# Walking a Nanobody Across the Surface of CbpM

The target is the chaperone modulatory protein CbpM from *Pseudohalioglobus sediminis*; the sequence shown may be a single domain of it.

Target sequence: MNAMELQVSYQELCEYDEIDEAVVLRVVEYNIAAPVTGRDVASWHFRTTDVSWIHKALRLRRDLDIDWIAVATIIDLLKQQQSLAEENRRLRQQLRRFFSE

Starting nanobody, the first baseline, with residues numbered sequentially along the chain: QVQLQESGGGLVAAGGSLRLSCAASGNTFRIGDMGWYRQAPGKERELVASILRSGFRIYADSVKGRFTISRDNAKNTVYLAMASLKPEDTAVYYCAANLDDDPFFLNGDNGVGAYWGQGTQVTVSS

Modelled complex:
Amino acid sequence: MNAMELQVSYQELCEYDEIDEAVVLRVVEYNIAAPVTGRDVASWHFRTTDVSWIHKALRLRRDLDIDWIAVATIIDLLKQQQSLAEENRRLRQQLRRFFSE
Amino acid sequence: QVQLQESGGGLVAAGGSLRLSCAASGNTFRIGDMGWYRQAPGKERELVASILRSGFRIYADSVKGRFTISRDNAKNTVYLAMASLKPEDTAVYYCAANLDDDPFFLNGDNGVGAYWGQGTQVTVSS
């Protein structure tokens, strides 16, 4: 599989009732997601991980009744947690040679 | 801890249909996304379809229009309806789920941090 994973078009995203152009522009504005291809909104495509982030952001906003700034802050912290978990796993792999595990 | 049990696999002629089921048990209230991966002999495990906690569905390009993923939250069960089956769909199909509070996703992290079923064989004869 190439490095670019499956992609989801803007049209496919908007098949979900809670996602319209305004939501897509907001999640991009707040760096929750970023398009990987496309010259304008209608031609945008997103990595599937960013689709997952968009949907988590929407659920957080709805379930906690918070604004986009608060949502974006939470998402950024979760992404930092993801990065730390990935680094922890990588370091453990480097240590396995010494423990035969 | 989440346990996943697949069922519904089997042998089917090309053009036929199958419906896979995967029941989750344990800490099911924490389940985020659920999905299906498959692995053919000599190939890497690949995402077939996932359904996000929100209900949004993601499909591999090779199965779009032929497969439908769905979930029944009351039963903690995910389904994969497979139609217009091809010999290329022959594989062991694995159910997968992640926890909603875990920082990894099924559909972009190649199943890192996921819980897995034992797999169910789907064989499509030509």
């Amino acid at each position: 599989m190439n490095a670019m994973e499956l992609q989801v078009s803007y049209q496919e995203l908007c098949e979900y009732d809670e996602i319209d152009e305004a939501v897509v522009l907001r999640v991009v504005e707040y760096n929750i997601a970023a398009p990987v291809t496309g010259r304008d909104v209608a031609s945008w495509h997103f990595r599937t991980t960013d689709v997952s982030w968009i949907h988590k952001a929407l659920r957080l906003r709805r379930d906690l009744d918070i604004d986009w700034i608060a949502v974006a802050t939470i998402i950024d912290l979760l992404k930092q947690q993801q990065s730390l978990a990935e680094e922890n796993r990588r370091l453990r792999q480097q240590l396995r040679r010494f423990f035969s595990e | 801890q989440v346990q996943l049990q697949e069922s519904g696999g089997g042998l089917v002629a090309a053009g036929g249909s199958l419906r896979l089921s995967c029941a989750a048990s344990g800490n099911t209230f924490r389940i985020g996304d659920m999905g299906w991966y498959r692995q053919a002999p000599g190939k890497e495990r690949e995402l077939v379809a996932s359904i996000l906690r929100s209900g949004f569905r993601i499909y591999a390009d090779s199965v779009k229009g032929r497969f439908t993923i769905s979930r029944d939250n009351a039963k903690n069960t995910v389904y994969l309806a497979m139609a217009s089956l091809k010999p290329e769909d022959t594989a062991v199909y694995y159910c997968a789920a992640n926890l909603d509070d875990d920082p990894f996703f099924l559909n972009g992290d190649n199943g890192v941090g996921a819980y897995w079923g034992q797999g169910t064989q789907v064989t499509v004869s030509s």

Every structure and every change in binding described here was computed; none was measured in a laboratory.

## 1. Leu52Pro

The first mutant replaced Leu52, in the nanobody's second complementarity-determining region (CDR2), with proline. Its predicted effect was strongly negative, so the starting design remained the baseline. In that design, Leu52 rested against the target's His55. With Pro52, the modelling gave no trustworthy placement of the nanobody on the target, so there were no new contacts to compare. Proline is smaller than leucine and restricts the backbone, and either property may have disturbed this part of CDR2.

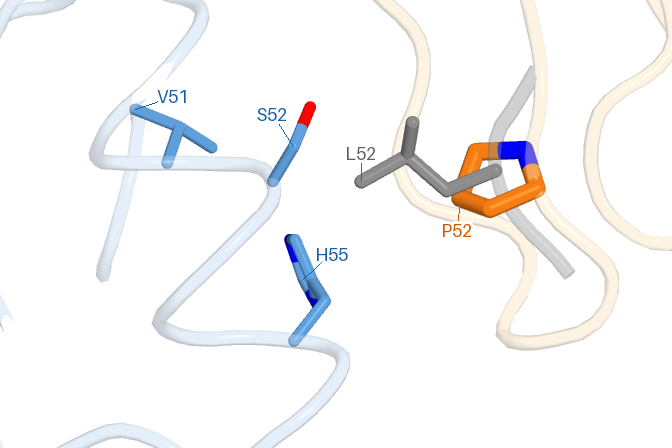
Close-up of Leu52Pro, with the old side chain in gray, the new one in orange, and target residues Val51, Ser52 and His55 in blue. Each close-up shows one of several predicted models, with close polar atoms joined by dashes; the text follows the consensus of the predictions, so the two can differ.

## 2. Pro103Val

This substitution lay in CDR3, the long third loop, where Pro103 became valine. Computed binding went up plainly, and the mutant became the new baseline. Pro103 had touched the target's Gln81 and Gln82, while its backbone hydrogen-bonded to Gln82. Val103 kept all of this and also reached the target's Leu78. The likely benefit is that extra contact between two nonpolar side chains, made without giving up the backbone bond.

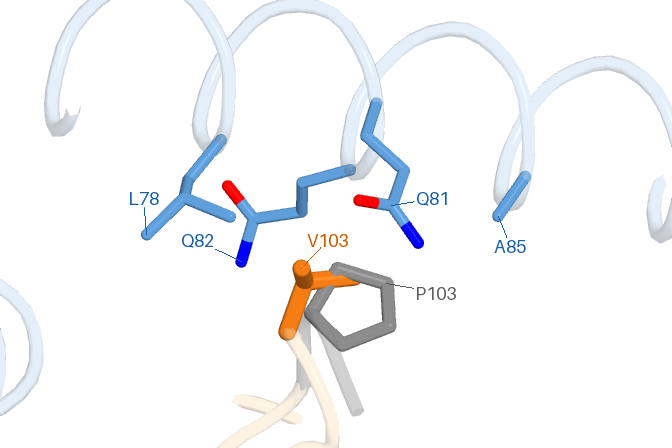
Close-up of Pro103Val beside target residues Leu78, Gln81, Gln82 and Ala85.

## 3. Phe105Leu

Also in CDR3, Phe105 was exchanged for leucine in the Val103 baseline. The mutant was inferior by the score, by a clear margin, and was not carried forward. Phe105 had packed against the target's Ser52, Trp53 and Lys56. Leu105 still met Ser52 and Trp53 and added Thr49, but it lost Lys56. Nearby, the binder's Asn107 lost two hydrogen bonds to Thr48, one from its backbone and one from its side chain. Leucine is nonpolar but has no aromatic ring, which probably made it a poorer partner for this patch.

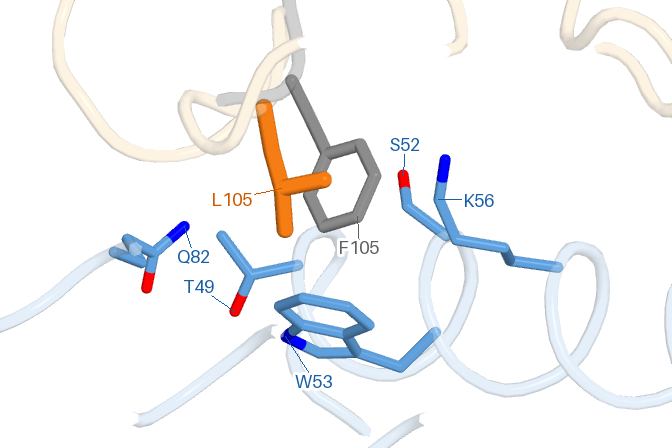
Close-up of Phe105Leu near target residues Thr49, Ser52, Trp53 and Lys56.

## 4. Phe104Leu

The same exchange was then made one position earlier, at Phe104. Here computed binding was essentially unchanged, and the baseline stayed as it was. Phe104 had packed against the target's Gln82, Ala85 and Glu86; Leu104 kept the last two and let go of Gln82. Elsewhere the changes were mixed: the binder's Val103 gained contact with Trp53, while Phe56 lost Tyr16 and the Asn107 side chain lost its bond to the backbone of Thr48. Leucine's nonpolar bulk was apparently enough at this position, even without a ring.

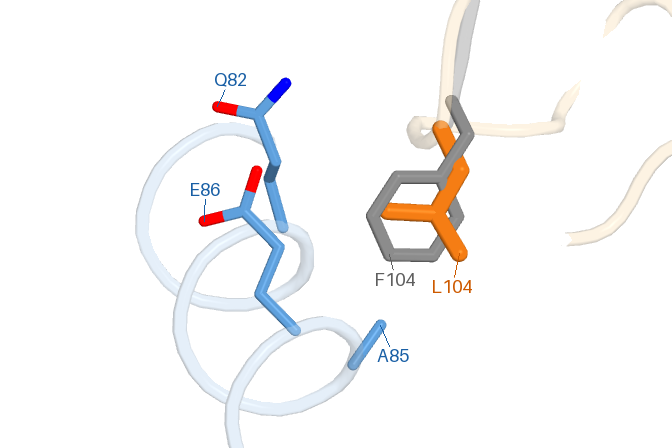
Close-up of Phe104Leu with target residues Gln82, Ala85 and Glu86.

## 5. Val112Thr

Val112 sits near the end of CDR3, and this mutant gave it a threonine. There was no meaningful change in the predicted outcome, and the baseline was kept. Val112 had rested against the target's Arg89, whereas Thr112 made no lasting contact with the target at all. Threonine is close to valine in size but carries a polar hydroxyl group. That the contact could vanish at no visible cost suggests that it contributed little to the predicted binding.

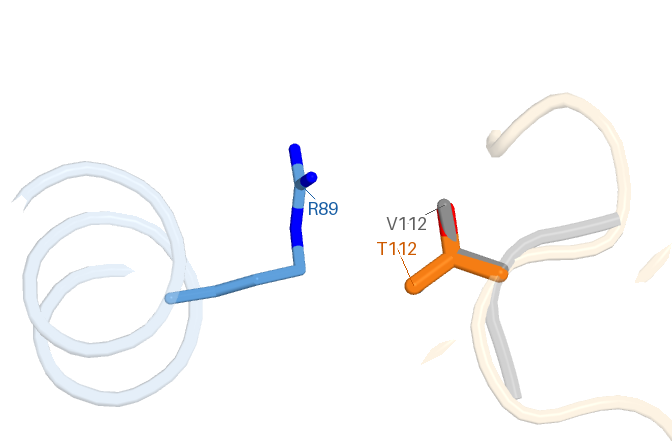
Close-up of Val112Thr and the target's Arg89.

## 6. Phe105Ala

Position 105 was revisited, this time with alanine in place of Phe105. The result was a large predicted loss, and the baseline did not move. The contacts with the target's Trp53 and Lys56 disappeared, leaving only a faint touch on Ser52. The backbone hydrogen bond from the binder's Asp100 to Lys56 was lost as well. Alanine's single methyl group is far smaller than a phenylalanine ring, so it probably left much of this patch uncovered.

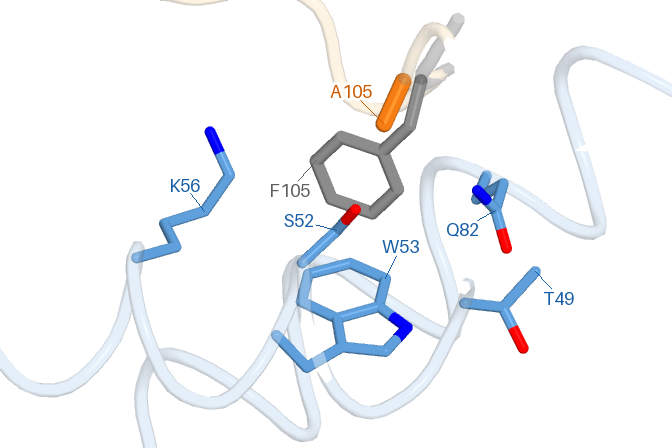
Close-up of Phe105Ala near target residues Ser52, Trp53 and Lys56.

## 7. Phe105Thr

A third substitution at this position put threonine where Phe105 had been. The predicted effect was again strongly negative, and the baseline was retained. Thr105 held on to the target's Ser52 but lost both Trp53 and Lys56. A new contact between the binder's framework residue Leu47 and the target's Leu6 did not make up the difference. Threonine is both smaller and more polar than phenylalanine, and either trait could explain a poor match to Trp53.

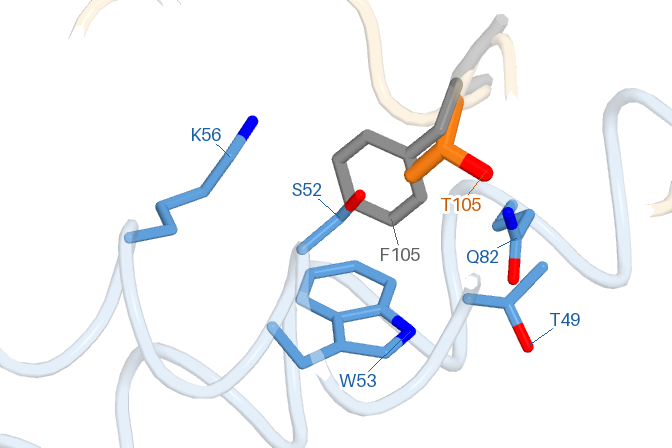
Close-up of Phe105Thr near target residues Thr49, Ser52, Trp53 and Lys56.

## 8. Leu52Ala

Back in CDR2, Leu52 was trimmed to alanine. Computed binding went down sharply, and the baseline was unchanged. As with proline at this site, the prediction offered no dependable position for the nanobody, so the fate of the old contact with the target's His55 cannot be read residue by residue. Alanine stays nonpolar but gives up most of leucine's bulk, which suggests that the size of the side chain matters here.

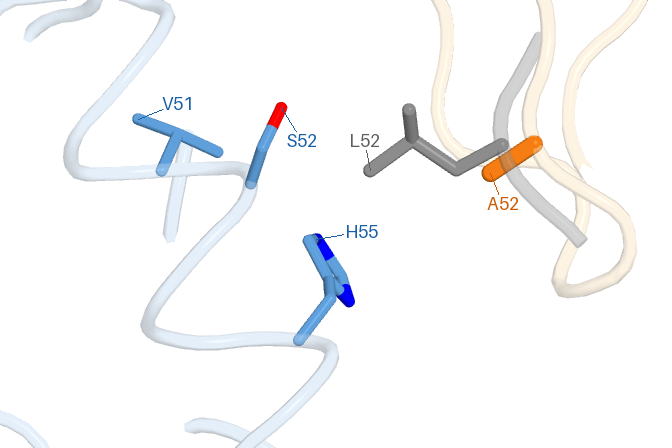
Close-up of Leu52Ala with target residues Val51, Ser52 and His55.

## 9. Asp102Trp

This mutant exchanged a small, negatively charged residue in CDR3, Asp102, for the largest aromatic one. By the score it was neither superior nor inferior to the baseline, which was therefore kept. Asp102 had only grazed the target's Lys56. Trp102 lay against Arg59, Leu60 and Leu78, yet the backbone hydrogen bond from the binder's Asp100 to Lys56 was lost. The new contacts and the missing bond may have offset each other, though the contacts alone cannot prove it.

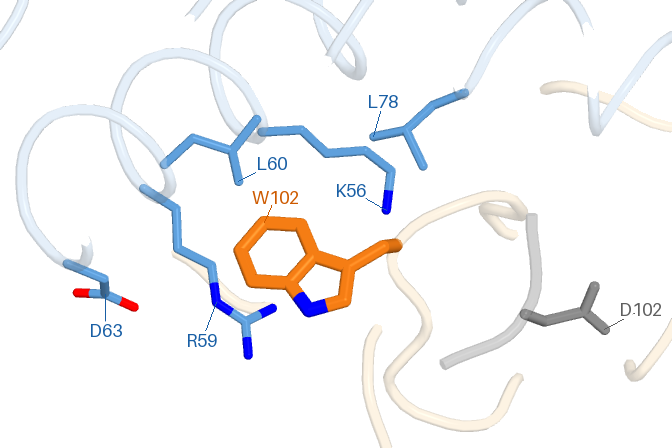
Close-up of Asp102Trp, the old binder laid onto the new pose, with target residues Lys56, Arg59, Leu60 and Leu78.

## 10. Val103Ser

Next, the baseline's Val103 was replaced by serine. The mutant was plainly inferior by the score, and Val103 stayed. The backbone hydrogen bond to the target's Gln82 survived, as did side-chain contact with that residue, but Leu78 and Gln81 were no longer reached. The binder's Phe56 also lost its contact with Tyr16. Serine is smaller and more polar than valine, so it was probably less suited to a spot beside Leu78.

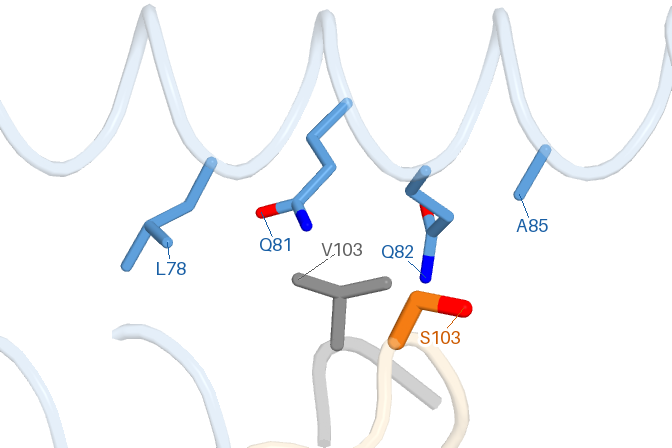
Close-up of Val103Ser beside target residues Leu78, Gln81 and Gln82.

## 11. Ser54Met

In CDR2, Ser54 became methionine, a longer and largely nonpolar side chain. This brought a large predicted loss, and the baseline held. Ser54 had touched the target's Tyr16 and His55 and hydrogen-bonded to His55. Met54 kept both contacts and added Ile19, but the hydrogen bond was gone. Three new backbone hydrogen bonds appeared elsewhere, from the binder's Gly55 and Arg57 to Tyr16 and from Asp102 to Lys56, while Phe56 lost His55. Since methionine has no hydroxyl group, the missing bond to His55 is a plausible part of the cost.

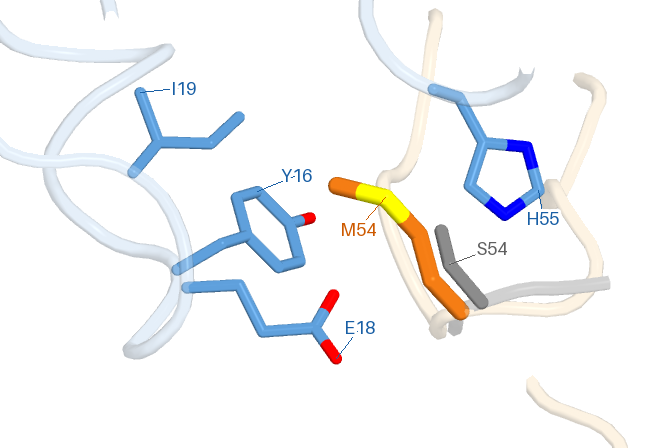
Close-up of Ser54Met with target residues Tyr16, Ile19 and His55.

## 12. Phe56Ser

Phe56, also in CDR2, was replaced by serine. Computed binding fell by a large amount, and the baseline remained in place. Phe56 had the broadest reach of any binder side chain, touching the target's Val8, Glu12, Leu13, Tyr16, Val51 and His55. With Ser56, no convincing arrangement of the two proteins emerged. A small polar group cannot fill the space of an aromatic ring among so many neighbors, which probably accounts for much of the loss.

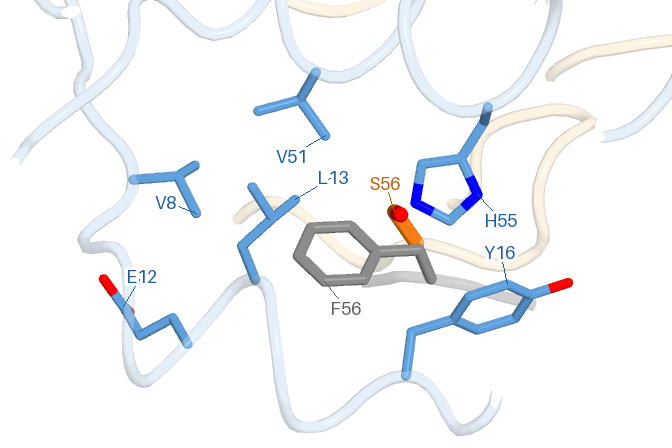
Close-up of Phe56Ser, the mutant laid onto the earlier design's pose, with target residues Val8, Glu12, Leu13, Tyr16, Val51 and His55.

## 13. Val112Leu

Position 112 was tried again, now with leucine, a slightly larger nonpolar residue. The predicted outcome was level with the baseline, which was not replaced. Leu112 rested against the target's Arg89 just as Val112 had, and no other contact changed. Together with the earlier threonine mutant, this suggests a tolerant position, where neither a little more bulk nor a little more polarity matters much.

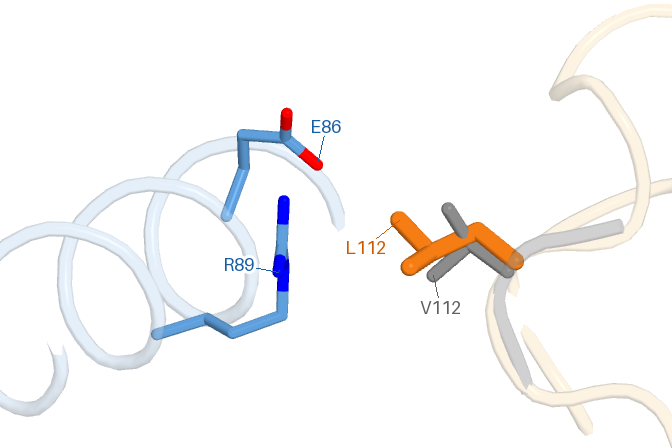
Close-up of Val112Leu with target residues Glu86 and Arg89.

## 14. Val103Asn

Asparagine, a polar residue, took the place of Val103 in this mutant. The predicted effect was clearly negative, and the baseline was kept. The pattern resembled that of serine: the backbone hydrogen bond and the side-chain contact with the target's Gln82 persisted, while Leu78 and Gln81 were lost. Asparagine is larger than serine, so small size alone does not explain both results. Polarity beside a nonpolar leucine is the more likely common factor.

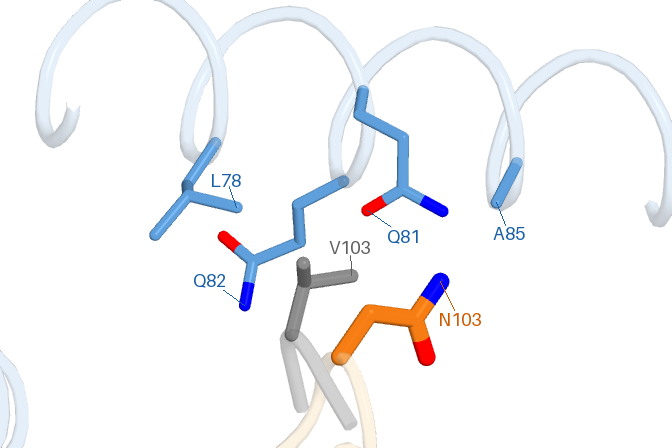
Close-up of Val103Asn beside target residues Leu78, Gln81 and Gln82.

## 15. Leu52Tyr

A third substitution at position 52 went the other way in size, from leucine to tyrosine. It produced a large predicted loss, and Leu52 was retained. On paper the new side chain did more: it kept the target's His55, added Val51 and Ser52, and hydrogen-bonded to both the side chain and the backbone of Ser52. The backbones of the binder's Asp100 and Asp102 also gained bonds, to Arg59 and Lys56. Against that, Ser54 lost contact with His55 and Phe56 lost Val8. Tyrosine's bulk may have disturbed these neighbors, but the contacts do not fully explain so large a drop.

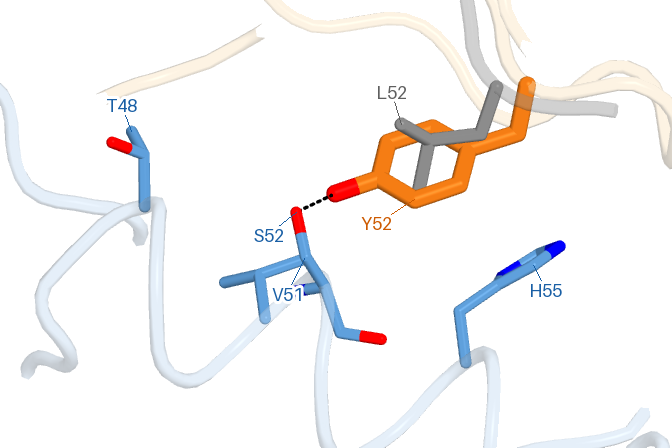
Close-up of Leu52Tyr with target residues Thr48, Val51, Ser52 and His55.

## 16. Asp33Trp

This mutant turned to CDR1, the first loop, and changed Asp33 to tryptophan. It was far inferior by the score, and the baseline stood. Asp33 had made no steady contact with the target, so no direct interaction was there to lose. With Trp33, however, the modelled complex had no reliable pose. The contacts do not explain this result; one possibility is that so large a side chain was hard to accommodate.

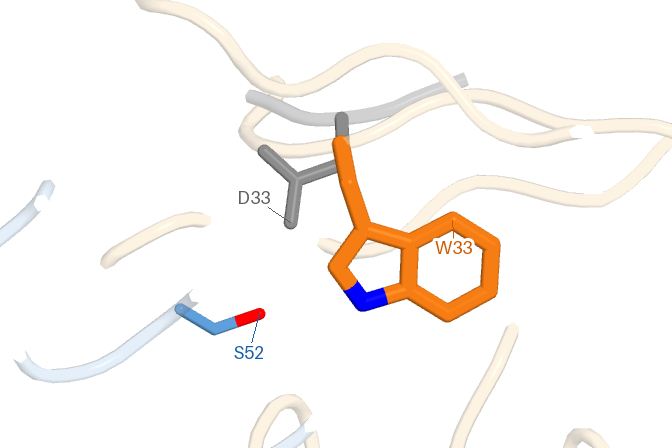
Close-up of Asp33Trp and the target's Ser52.

## 17. Ser54Thr

Ser54 was changed once more, to threonine, which keeps the hydroxyl group and adds a methyl. Computed binding stayed about where it was, and the baseline was not updated. Thr54 preserved the contacts with the target's Tyr16 and His55, along with the hydrogen bond to His55, and also touched Arg59. Unlike methionine, threonine can still form that hydrogen bond, which probably explains why it was tolerated.

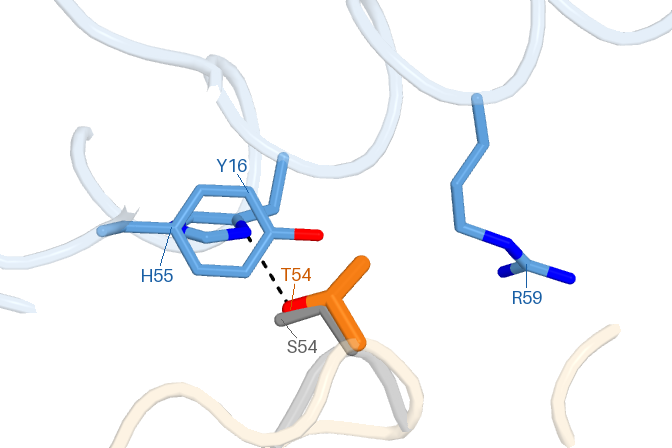
Close-up of Ser54Thr with target residues Tyr16, His55 and Arg59.

## 18. Asn110Pro

The last mutant placed a proline at Asn110, in CDR3. It was superior by the score, a plain predicted gain, and it replaced the baseline. Neither Asn110 nor Pro110 made steady contact with the target. The one recorded difference was that the binder's Phe105 now also touched Thr49. Proline limits backbone motion, so it may have helped to hold the loop in a favorable shape, but the contacts offer only thin support for that idea.

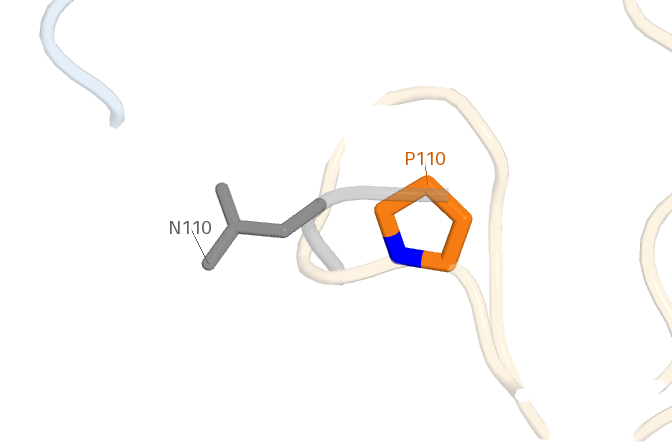
Close-up of Asn110Pro, the old binder laid onto the new pose; no target residue is close enough to be drawn.

## The final design

The overall best design was this last mutant, which carries Pro103Val + Asn110Pro and was plainly superior to the starting nanobody by the score.

Final sequence: QVQLQESGGGLVAAGGSLRLSCAASGNTFRIGDMGWYRQAPGKERELVASILRSGFRIYADSVKGRFTISRDNAKNTVYLAMASLKPEDTAVYYCAANLDDDVFFLNGDPGVGAYWGQGTQVTVSS

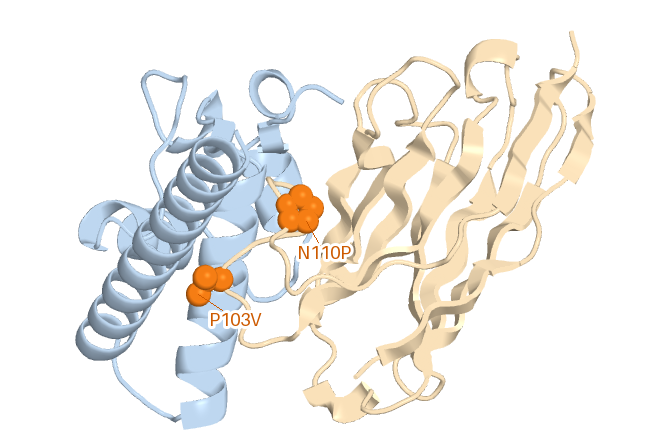
The whole final complex, with the target in pale blue, the binder in pale orange, and the side chains that differ from the start shown as orange spheres.

## What this target wants from a binder

The predictions favor nonpolar side chains of the right size at a few key positions. In CDR2, Phe56 sits among Val8, Leu13, Tyr16 and Val51 of the target, and the one replacement tried, serine, fared badly. Position 52 favors leucine: proline, alanine and tyrosine all brought large predicted losses, even though tyrosine added contacts. Position 54 favors a small residue with a hydroxyl group that can bond to His55; serine and threonine scored alike, while methionine did not suit.

In CDR3, position 105 favors an aromatic ring against Trp53 and Lys56. Leucine was a partial substitute, and alanine and threonine were much poorer. Position 103 favors valine, which reaches Leu78, over proline, serine and asparagine. Position 104 accepted either phenylalanine or leucine, and positions 102 and 112 tolerated the changes tried.

Charge probably matters too, though no mutant tested it directly: in the final model, the binder's Lys64 pairs with Glu12, Asp100 with Arg59, and Asp109 with Arg89.

What the predictions advise against is shrinking the central aromatic residues, placing polar side chains beside Leu78, and putting tryptophan at position 33. They also caution against counting contacts as proof of improvement, since Tyr52 and Met54 both gained some and still scored far worse. Finally, proline was favorable at position 110 but harmful at position 52, so its value depends on where in the loops it falls.